Q: A tryptophan on one of the target's helices touches both chains of the starting antibody Fv. The target is a DUF6415 family natural product biosynthesis protein.

Target sequence: MDTPLGPEVLVGLLAKMHSWQPFDGDALLDDVAAALDDVAPEAEDIGELTARLSRHLVQLVHIAAAVQAERPDECIARLLAWARPLADAELPADRRESVGHVRRIGWAVDGLLERLVETRSLRAAA

Starting Fv: VH: QVQLVQSGAEVKKPGASVKVSCKAFGYTFLLSHIHWVRQAPGQGLEWVGWIYDYSGVTNYAQKFQGRVTMTRDTSISTAYMELSRLRSDDTAVYYCARNNPGYQAFDIWGQGTMVTVSS VL: DIQMTQSPSSVSASVGDRVTIACRASESVNGWFNWYQQRPGKAPQLLIYAASLLQSGVPSRFSGSGSGTDFTLTINSLQPEDFATYYCQQVWDLPFTFGGGTKLEIK

This is the structural model for those sequences.
């Protein structure tokens, strides 16, 4: 299993495979809305919401990185630089900090999604 | 081209309500974030609140809680801000603005709607 | 709420001058920070986003810098059309908040 494909070619292939799969934007957008609501998530719910949003963020980071390798975009580059540390961060124990954290993940998910849609890098729902 | 077009100027008496519209052109409404900002004559910019057009979720500045309602009609790509129990110090130009999530900035502004509250 | 303190409140300068406007956030906003230009009688226009990135069509004499809590807008070689009021804004946490504005007057 030698790698006859370079990293750029492999990343481009993965992006094409991902762009063919339906993307469940409703589930993602519902979680973004929950994070950004005026009423903060309950203490018992915030952990699960953060976990779901973090999974959405990781998915979008992978797609955006593949797209960036093929078609560089300065806005996506900036979003990736911010989003990657958020995807790796642990949820703070402090209530106020945890609400701020989940909201920032929500903004990052929303920003990556919007830019990928704007640049036509995701399959839109029919 | 992205554009926000607001409804015309309003003159109201104290105690009345006003509803300002903001119609969007040339962008994907599904991911719209419409923010409302006001500016009293000779004063700075004051954030009023926002609405997430996908879900209708809102967030209002504390000083407007209980007096402001933001809604949208996705079928005509239009956001609304209604301010009730008007006072003379609500006299201001009211702007709608799109927050572009990719930039996280208000990159498109409506032309503004002057609301005058006088007895 | 994150308070944005902008200084000076007004400045008078000559064409060709370098002008620097400061803005301080009451807590870190991690570079999620914008500058707007508002000419008299007009809506604000986005000038700089993400602390340092110029919006399309903005002349290169404008630059933004800063991180955390302290941010600056610099105008190199001031032009007559730069007469306006400038506002900073944080977009790190809701509610999004603006600075009080800096009115730039050209001598």
């Amino acid at each position: 299993m030698d790698t006859p494909l370079g990293p750029e070619v492999l990343v481009g292939l993965l992006a094409k495979m991902h762009s063919w799969q339906p993307f469940d934007g409703d589930a993602l957008l519902d979680d973004v809305a929950a994070a950004l609501d005026d009423v903060a998530p309950e203490a018992e719910d915030i952990g699960e919401l953060t976990a779901r949003l973090s999974r959405h963020l990781v998915q979008l980071v992978h797609i955006a990185a593949a797209v960036q390798a093929e078609r560089p975009d300065e806005c996506i580059a900036r979003l990736l630089a911010w989003a990657r540390p958020l995807a790796d961060a642990e949820l703070p124990a402090d209530r106020r900090e945890s609400v701020g954290h989940v909201r920032r993940i929500g903004w990052a998910v929303d920003g990556l999604l919007e830019r990928l849609v704007e640049t036509r890098s995701l399959r839109a729902a029919a | 081209q992205v554009q926000l077009v607001q409804s015309g100027a309003e003159v109201k008496k104290p105690g009345a309500s006003v509803k300002v519209s903001c119609k969007a052109f040339g962008y994907t409404f599904l991911l719209s974030h419409i923010h409302w900002v006001r500016q009293a004559p000779g004063q700075g910019l004051e954030w009023v609140g926002w609405i997430y057009d996908y879900s209708g979720v809102t967030n209002y500045a504390q000083k407007f809680q209980g007096r402001v309602t933001m809604t949208r009609d996705t079928s005509i790509s239009t956001a609304y801000m209604e301010l009730s129990r008007l006072r003379s110090d609500d006299t201001a130009v009211y702007y709608c603005a799109r927050n572009n999530p990719g930039y996280q900035a208000f990159d498109i502004w409506g032309q503004g709607t002057m609301v005058t509250v006088s007895s | 709420d994150i308070q944005m303190t902008q200084s000076p409140s007004s400045v008078s300068a000559s064409v060709g001058d370098r002008v620097t406007i400061a803005c301080r956030a009451s807590e870190s906003v991690n570079g999620w920070f914008n500058w707007y230009q508002q000419r008299p009688g007009k809506a604000p226009q986005l000038l700089i986003y993400a602390a340092s990135l110029l919006q399309s069509g903005v002349p290169s004499r404008f630059s933004g810098s800063g991180s955390g809590t302290d941010f600056t807008l610099t105008i190199n070689s001031l032009q007559p059309e730069d007469f306006a009021t400038y506002y900073c804004q944080q977009v790190w946490d809701l509610p999004f908040t603006f600075g009080g504005g800096t009115k730039l007057e050209i001598k």

What surrounds that tryptophan?

A: It is Trp107, met by His33 and Gln104 of the heavy chain (HC) and Leu94 and Phe96 of the light chain (LC). Numbering is sequential along each chain, and residues without a chain label are the target's. All structures and outcomes here come from computation, with no experimental test behind them.

Q: With the start as the incumbent, how does HC Gln104Glu in CDR-H3 fare?

A: Computed binding goes down. The glutamine rests against Trp107, whereas the glutamate variant cannot be placed reliably. A negative charge may be poorly accommodated beside that ring.

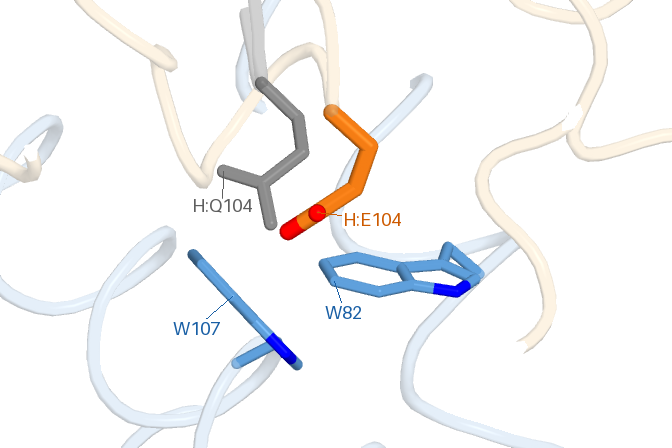
HC Gln104Glu with Trp82 and Trp107, showing the old side chain in gray, the new in orange and target residues in blue. The close-ups each come from a single predicted structure, whose polar contacts are dashed; the text goes by what most predictions agree on, which may be fewer bonds.

Q: What about HC Leu31Ile in CDR-H1 with HC Tyr52Trp in CDR-H2?

A: The pair is predicted to be tolerated, without benefit, so the incumbent stays. Isoleucine trades Leu29 and Val117 for Glu114, while tryptophan keeps Val32 and Ala33 and adds Leu29. The effects may offset each other.

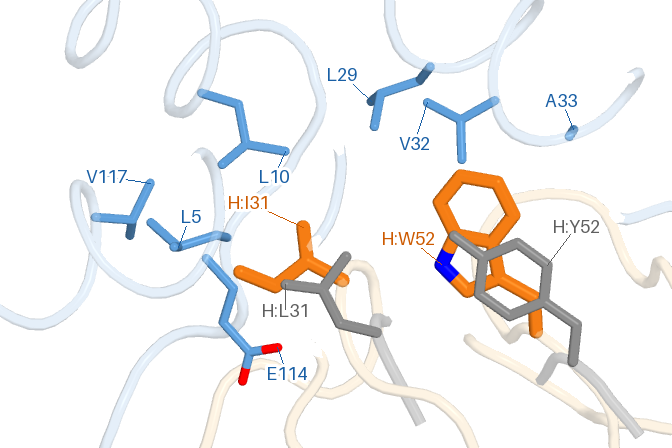
HC Leu31Ile and HC Tyr52Trp with Leu29, Val32, Ala33, Glu114 and Val117.

Q: And HC His33Asn in CDR-H1 with HC Tyr103Phe in CDR-H3?

A: That is a predicted gain, and both changes carry forward. Asparagine gives up histidine's contact with Trp107 and hydrogen bond to Asp110. Where tyrosine touched Cys75, phenylalanine lies against Arg78, Leu79 and Trp82. Elsewhere, HC Tyr52 and HC Val57 reach Leu36. A ring without a hydroxyl plausibly suits the nonpolar Leu79 and Trp82, though neither change can be credited alone.

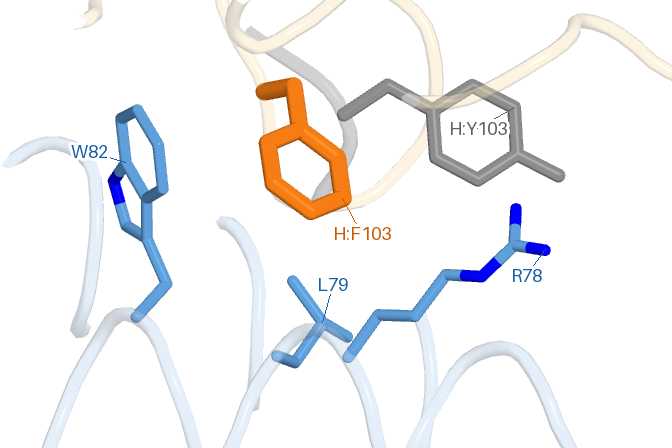
HC Tyr103Phe with Arg78, Leu79 and Trp82, the old binder overlaid on the new pose.

Q: What does LC Trp92His do in CDR-L3?

A: This variant is predicted to bind more weakly. Histidine still touches Arg104 and adds a hydrogen bond to Trp82, but the backbone bond to Arg104 disappears. The pose shifts, and HC Tyr52 and HC Val57 leave Leu36, so part of the cost may arise across the interface.

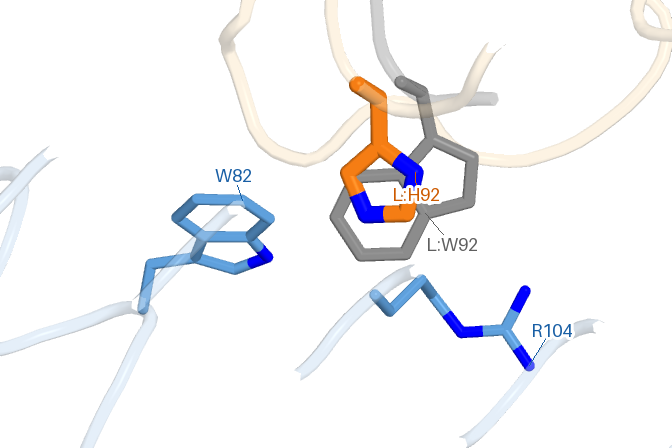
LC Trp92His with Trp82 and Arg104, the old binder overlaid on the new pose.

Q: How about HC Phe103Met with LC Leu94Ile in CDR-L3?

A: Computed binding goes down sharply. In the incumbent, the phenylalanine covers Arg78, Leu79 and Trp82, and the leucine meets Arg103. The variant's modelled placement is too uncertain for contacts to explain the loss. Both replacements are hydrophobic, which suggests that shape matters too.

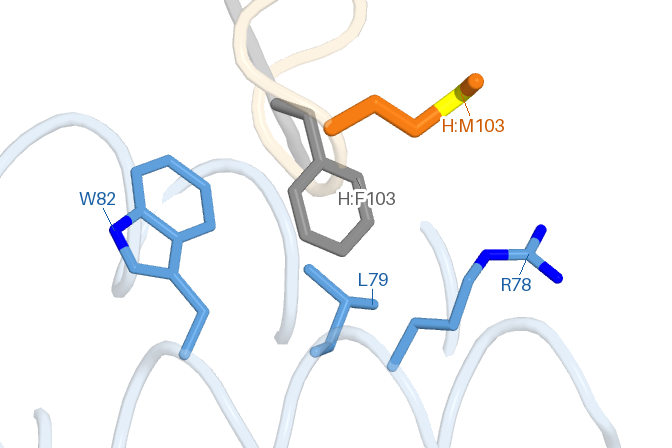
HC Phe103Met with Arg78, Leu79 and Trp82.

Q: Back in CDR-H1, what comes of HC Asn33Leu?

A: A large predicted gain makes this the incumbent. Asparagine has no lasting target contact, and leucine only grazes Leu36 and Trp107. Around it, HC Trp50 reaches Arg103, HC Pro101 reaches Gly111, and HC Gln65 replaces HC Asn59 in hydrogen bonding to Asp38. Leucine's own contacts hardly explain so much, but a compact nonpolar side chain may help its neighbours settle.

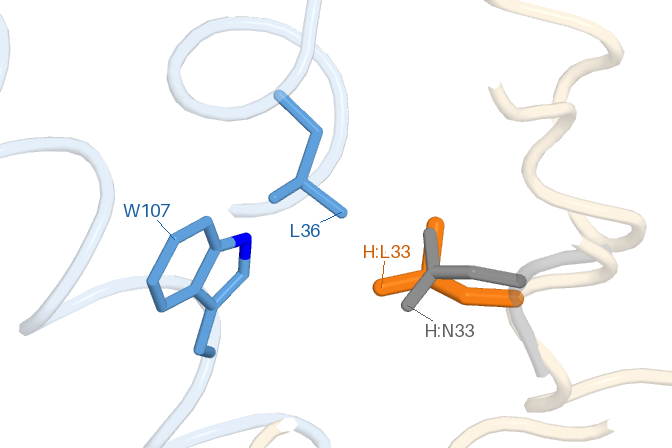
HC Asn33Leu with Leu36 and Trp107.

Q: What happens with LC Leu94Glu?

A: It is predicted to be severely damaging. Glutamate turns leucine's contact with Arg103 into a salt bridge, but HC Trp50 loses Arg103, HC Val57 loses Ala33 and HC Leu31 loses Leu113. The bridge and new hydrogen bonds elsewhere apparently cannot repay the lost packing and the cost of stripping water from a charge.

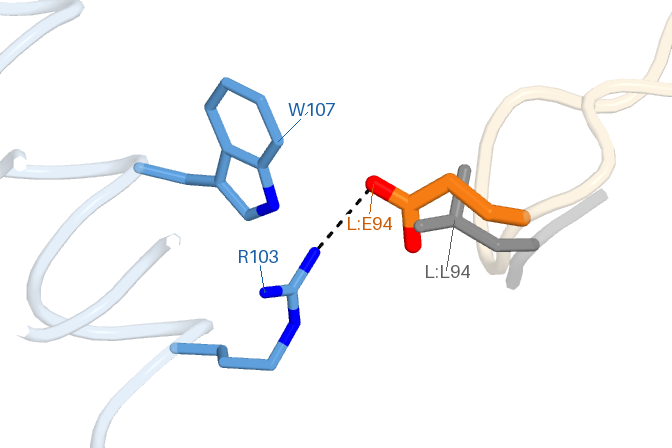
LC Leu94Glu with Arg103 and Trp107, the old binder overlaid on the new pose.

Q: And HC Phe103Tyr with LC Leu53Asn in CDR-L2?

A: The variant is inferior by the score. Tyrosine keeps Trp82 but lets go of Arg78 and Leu79. Asparagine retains leucine's contact with Arg78 and adds a hydrogen bond. This patch seems to prefer nonpolar partners, although either change could be responsible.

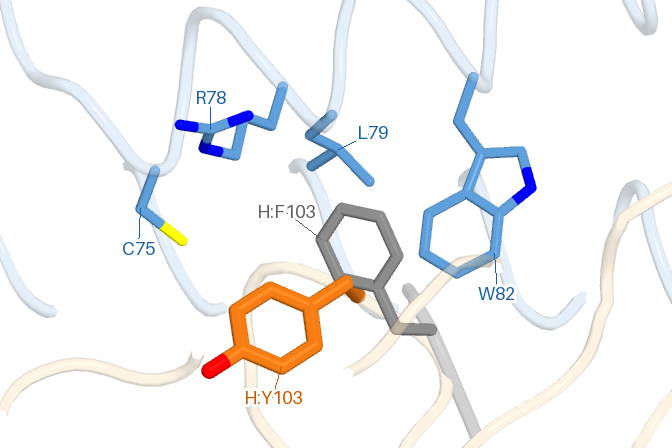
HC Phe103Tyr with Cys75, Arg78, Leu79 and Trp82.

Q: What of HC Gly102Arg in CDR-H3 with LC Val91Ile in CDR-L3?

A: The predicted loss is large. Glycine skims Leu79, Trp107 and Gly111. Arginine reaches Cys75 and Leu79 and forms a salt bridge with Glu118, but also approaches the positive Arg115. Isoleucine, like valine, only brushes Trp107. Charge repulsion or added bulk at either position could explain it.

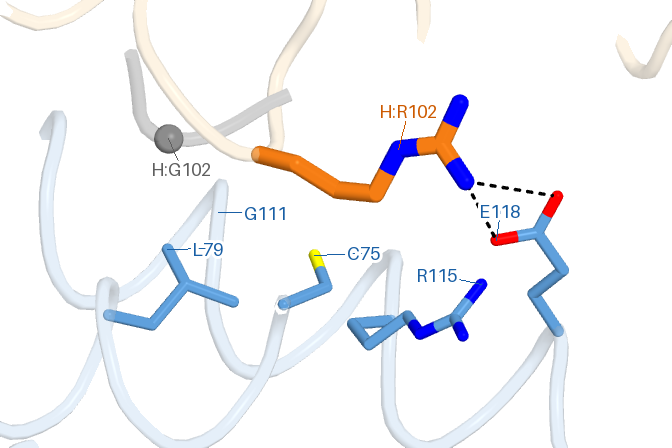
HC Gly102Arg with Cys75, Leu79, Arg115 and Glu118, the old binder overlaid on the new pose.

Q: How do HC Thr28Ile in CDR-H1 and HC Asp53Pro in CDR-H2 do?

A: Computed binding goes up, and both join the incumbent. Threonine touches Leu5, whereas isoleucine finds a hydrophobic partner in Val117. Neither residue at HC 53 holds a target contact, but proline may steady the loop. New hydrogen bonds link HC Ser32 to Glu114 and HC Tyr54 to the Asp26 backbone. The two contributions cannot be separated.

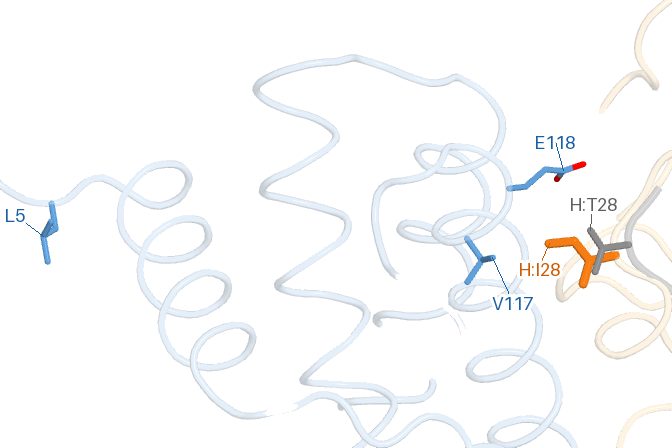
HC Thr28Ile with Leu5, Val117 and Glu118.

Q: What does HC Pro101Gly do in CDR-H3?

A: Computed binding is about level, and the incumbent keeps proline. Its contacts with Leu79 and Gly111 give way to glancing ones with Trp107, Gly111 and Glu114, and HC Gly102 loses its backbone hydrogen bond to Trp82. Neither the ring nor that bond appears essential.

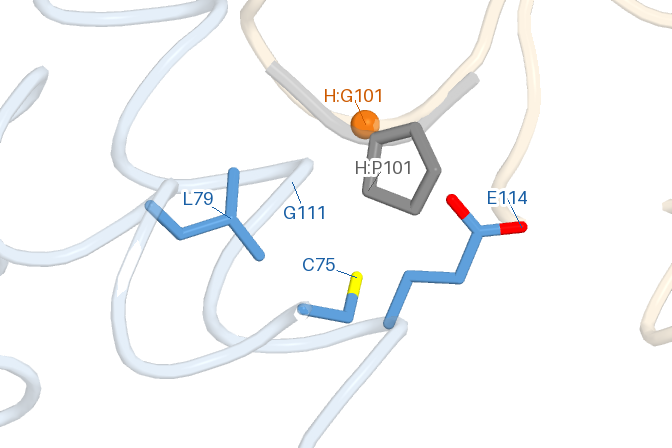
HC Pro101Gly with Cys75, Leu79, Gly111 and Glu114.

Q: And HC Leu31Gly with LC Leu53Ala?

A: This variant is predicted to bind much more weakly. HC Leu31 sits against Leu29 and Glu114, while glycine scarcely reaches Asp110 and Glu114. Alanine still meets Arg78, but that arginine loses hydrogen bonds to LC Tyr49 and the LC Leu54 backbone. Trimming both leucines probably removes useful packing, in unknown shares.

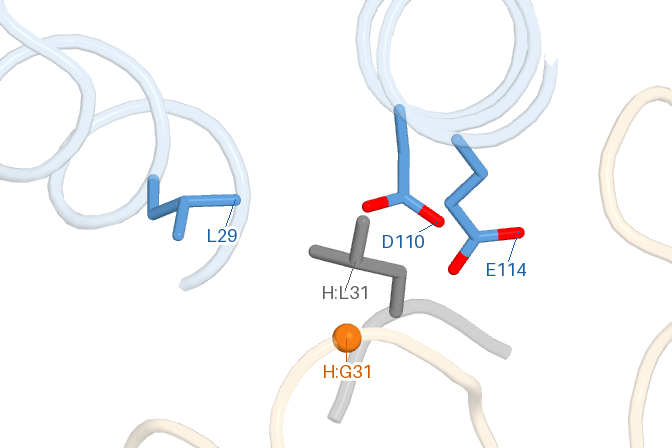
HC Leu31Gly with Leu29, Asp110 and Glu114.

Q: What about HC Gln104Ser with LC Val91Thr?

A: By the score, it is far inferior. Serine lacks glutamine's contact with Trp107, while threonine stays at the ring's fringe, as valine does. HC Trp50 also loses Arg103, and HC Tyr52 loses Asp110. Despite contacts gained elsewhere, Trp107 may be left in a looser, more polar pocket.

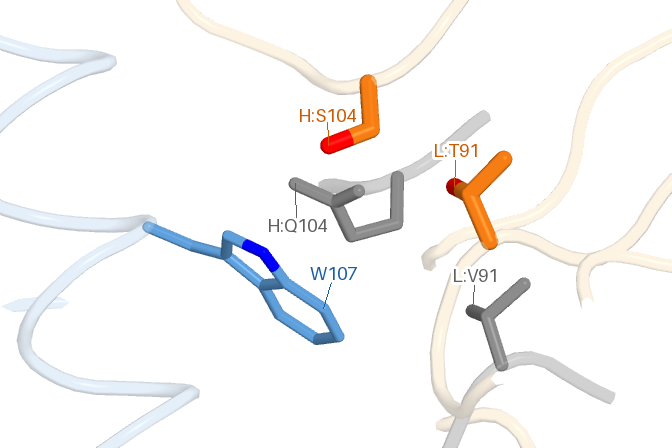
HC Gln104Ser and LC Val91Thr with Trp107.

Q: How does HC Val57Thr in CDR-H2 fare with HC Gln104Pro?

A: They bring a predicted loss. Valine spans Ala33, Leu36 and Asp37, but threonine keeps only Asp37, perhaps because its hydroxyl suits the nonpolar pair poorly. Proline still touches Trp107, yet HC Phe103 slips off Arg78 and Leu79, hinting at a reshaped CDR-H3. Either change could contribute.

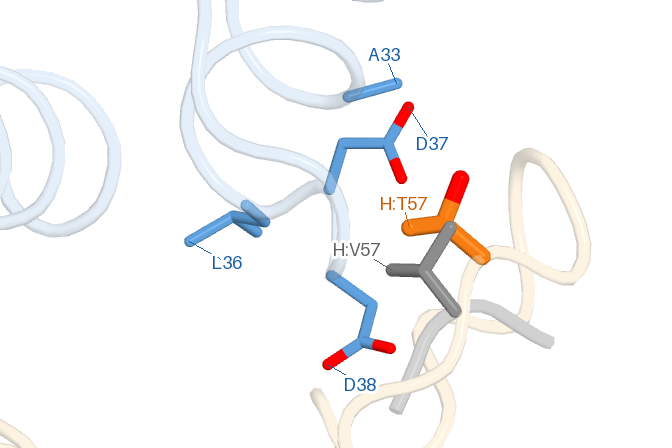
HC Val57Thr with Ala33, Leu36, Asp37 and Asp38.

Q: And HC Gln104Leu with LC Val91Trp?

A: Computed binding goes down steeply. Leucine contacts Trp82 in place of Trp107, and the new tryptophan presses on both. LC Ala50 parts from Trp82, and backbone hydrogen bonds to Trp82 and Arg78 vanish. The large ring may crowd the space between the loops, though its effect is not isolated.

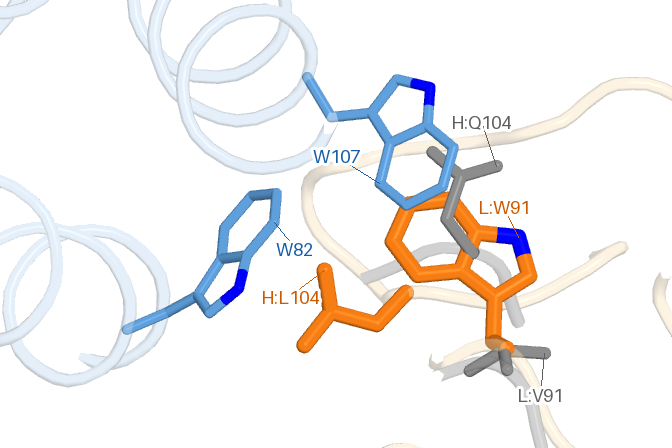
HC Gln104Leu and LC Val91Trp with Trp82 and Trp107.

Q: What comes of HC Tyr54Arg in CDR-H2?

A: It is predicted to be damaging. Tyrosine lies on Leu29 and Asp30, hydrogen bonding to Asp30 and the Asp26 backbone. Arginine keeps Leu29 and forms salt bridges with both aspartates. A rigid ring with a well-placed hydroxyl seems worth more here than a flexible, oppositely charged side chain.

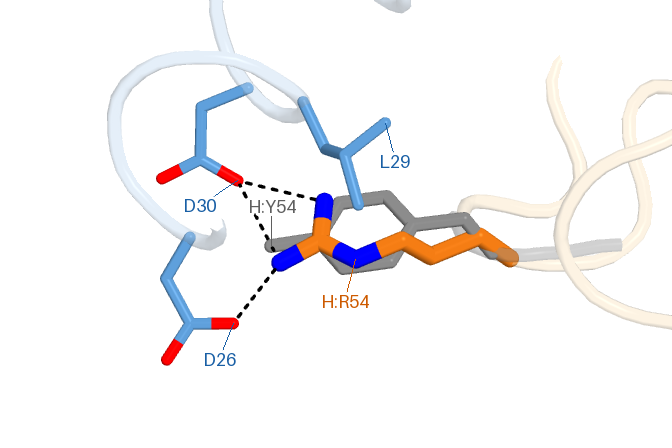
HC Tyr54Arg with Asp26, Leu29 and Asp30.

Q: How about HC Leu33Tyr with LC Phe96Tyr in CDR-L3?

A: The result is a large predicted loss. HC Tyr33 contacts Leu36 and Trp107 more fully than leucine does, and LC Tyr96 stays on Trp107. However, HC Trp50 loses Arg103, HC Tyr52 loses Leu36 and HC Pro101 loses Gly111. Extra bulk or buried hydroxyls may be pushing the neighbours away.

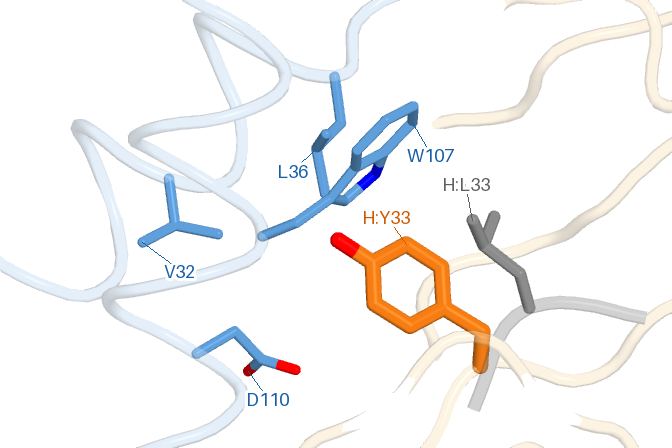
HC Leu33Tyr with Val32, Leu36, Trp107 and Asp110.

Q: Which design ranks highest overall?

A: The one carrying HC Thr28Ile, HC His33Leu (by way of asparagine), HC Asp53Pro and HC Tyr103Phe, with LC unchanged. It is predicted to bind far more tightly than the start, and its interface is modelled with confidence.

Its sequence: VH: QVQLVQSGAEVKKPGASVKVSCKAFGYIFLLSLIHWVRQAPGQGLEWVGWIYPYSGVTNYAQKFQGRVTMTRDTSISTAYMELSRLRSDDTAVYYCARNNPGFQAFDIWGQGTMVTVSS VL: DIQMTQSPSSVSASVGDRVTIACRASESVNGWFNWYQQRPGKAPQLLIYAASLLQSGVPSRFSGSGSGTDFTLTINSLQPEDFATYYCQQVWDLPFTFGGGTKLEIK

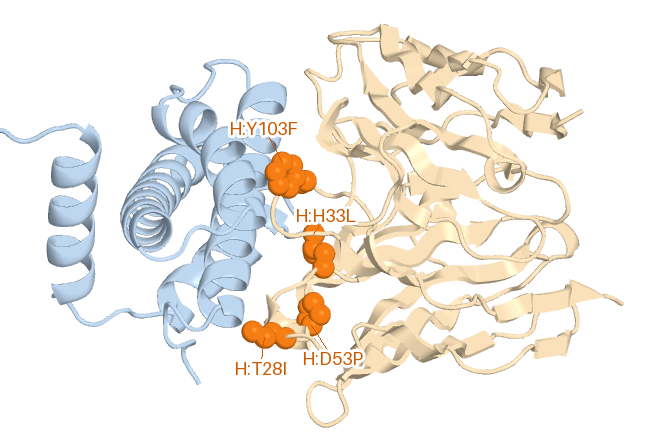
The whole final complex, with the target pale blue, the binder pale orange and side chains that differ from the start as orange spheres.

Q: So what does this target want from a binder?

A: The predictions favor a close, uncrowded fit around Trp107, built from HC Trp50, HC Gln104, LC Trp32 and LC Phe96, with a medium-sized nonpolar residue at HC 33. Leucine there is the only gain traced to a single change. For Arg78, Leu79 and Trp82, they favor a plain aromatic ring at HC 103, supported by a small HC Gly102 and a nonpolar LC Leu53, though that evidence comes from paired changes.

Along the stretch from Asp26 to Leu36, they favor aromatics at HC 52 and HC 54, the latter a hydrogen-bonding tyrosine, and aliphatic side chains at HC 31 and HC 57. HC Ile28, which comes with HC Pro53, adds a hydrophobic contact at Val117. Arg103 and Arg104 are served by packing from LC Leu94 and LC Trp92, with a salt bridge from LC Asp93 to Arg103.

They disfavor trading packed side chains for new salt bridges, placing a negative charge at HC 104, cutting back HC Leu31 and LC Leu53 together, and adding bulk or polarity around Trp107.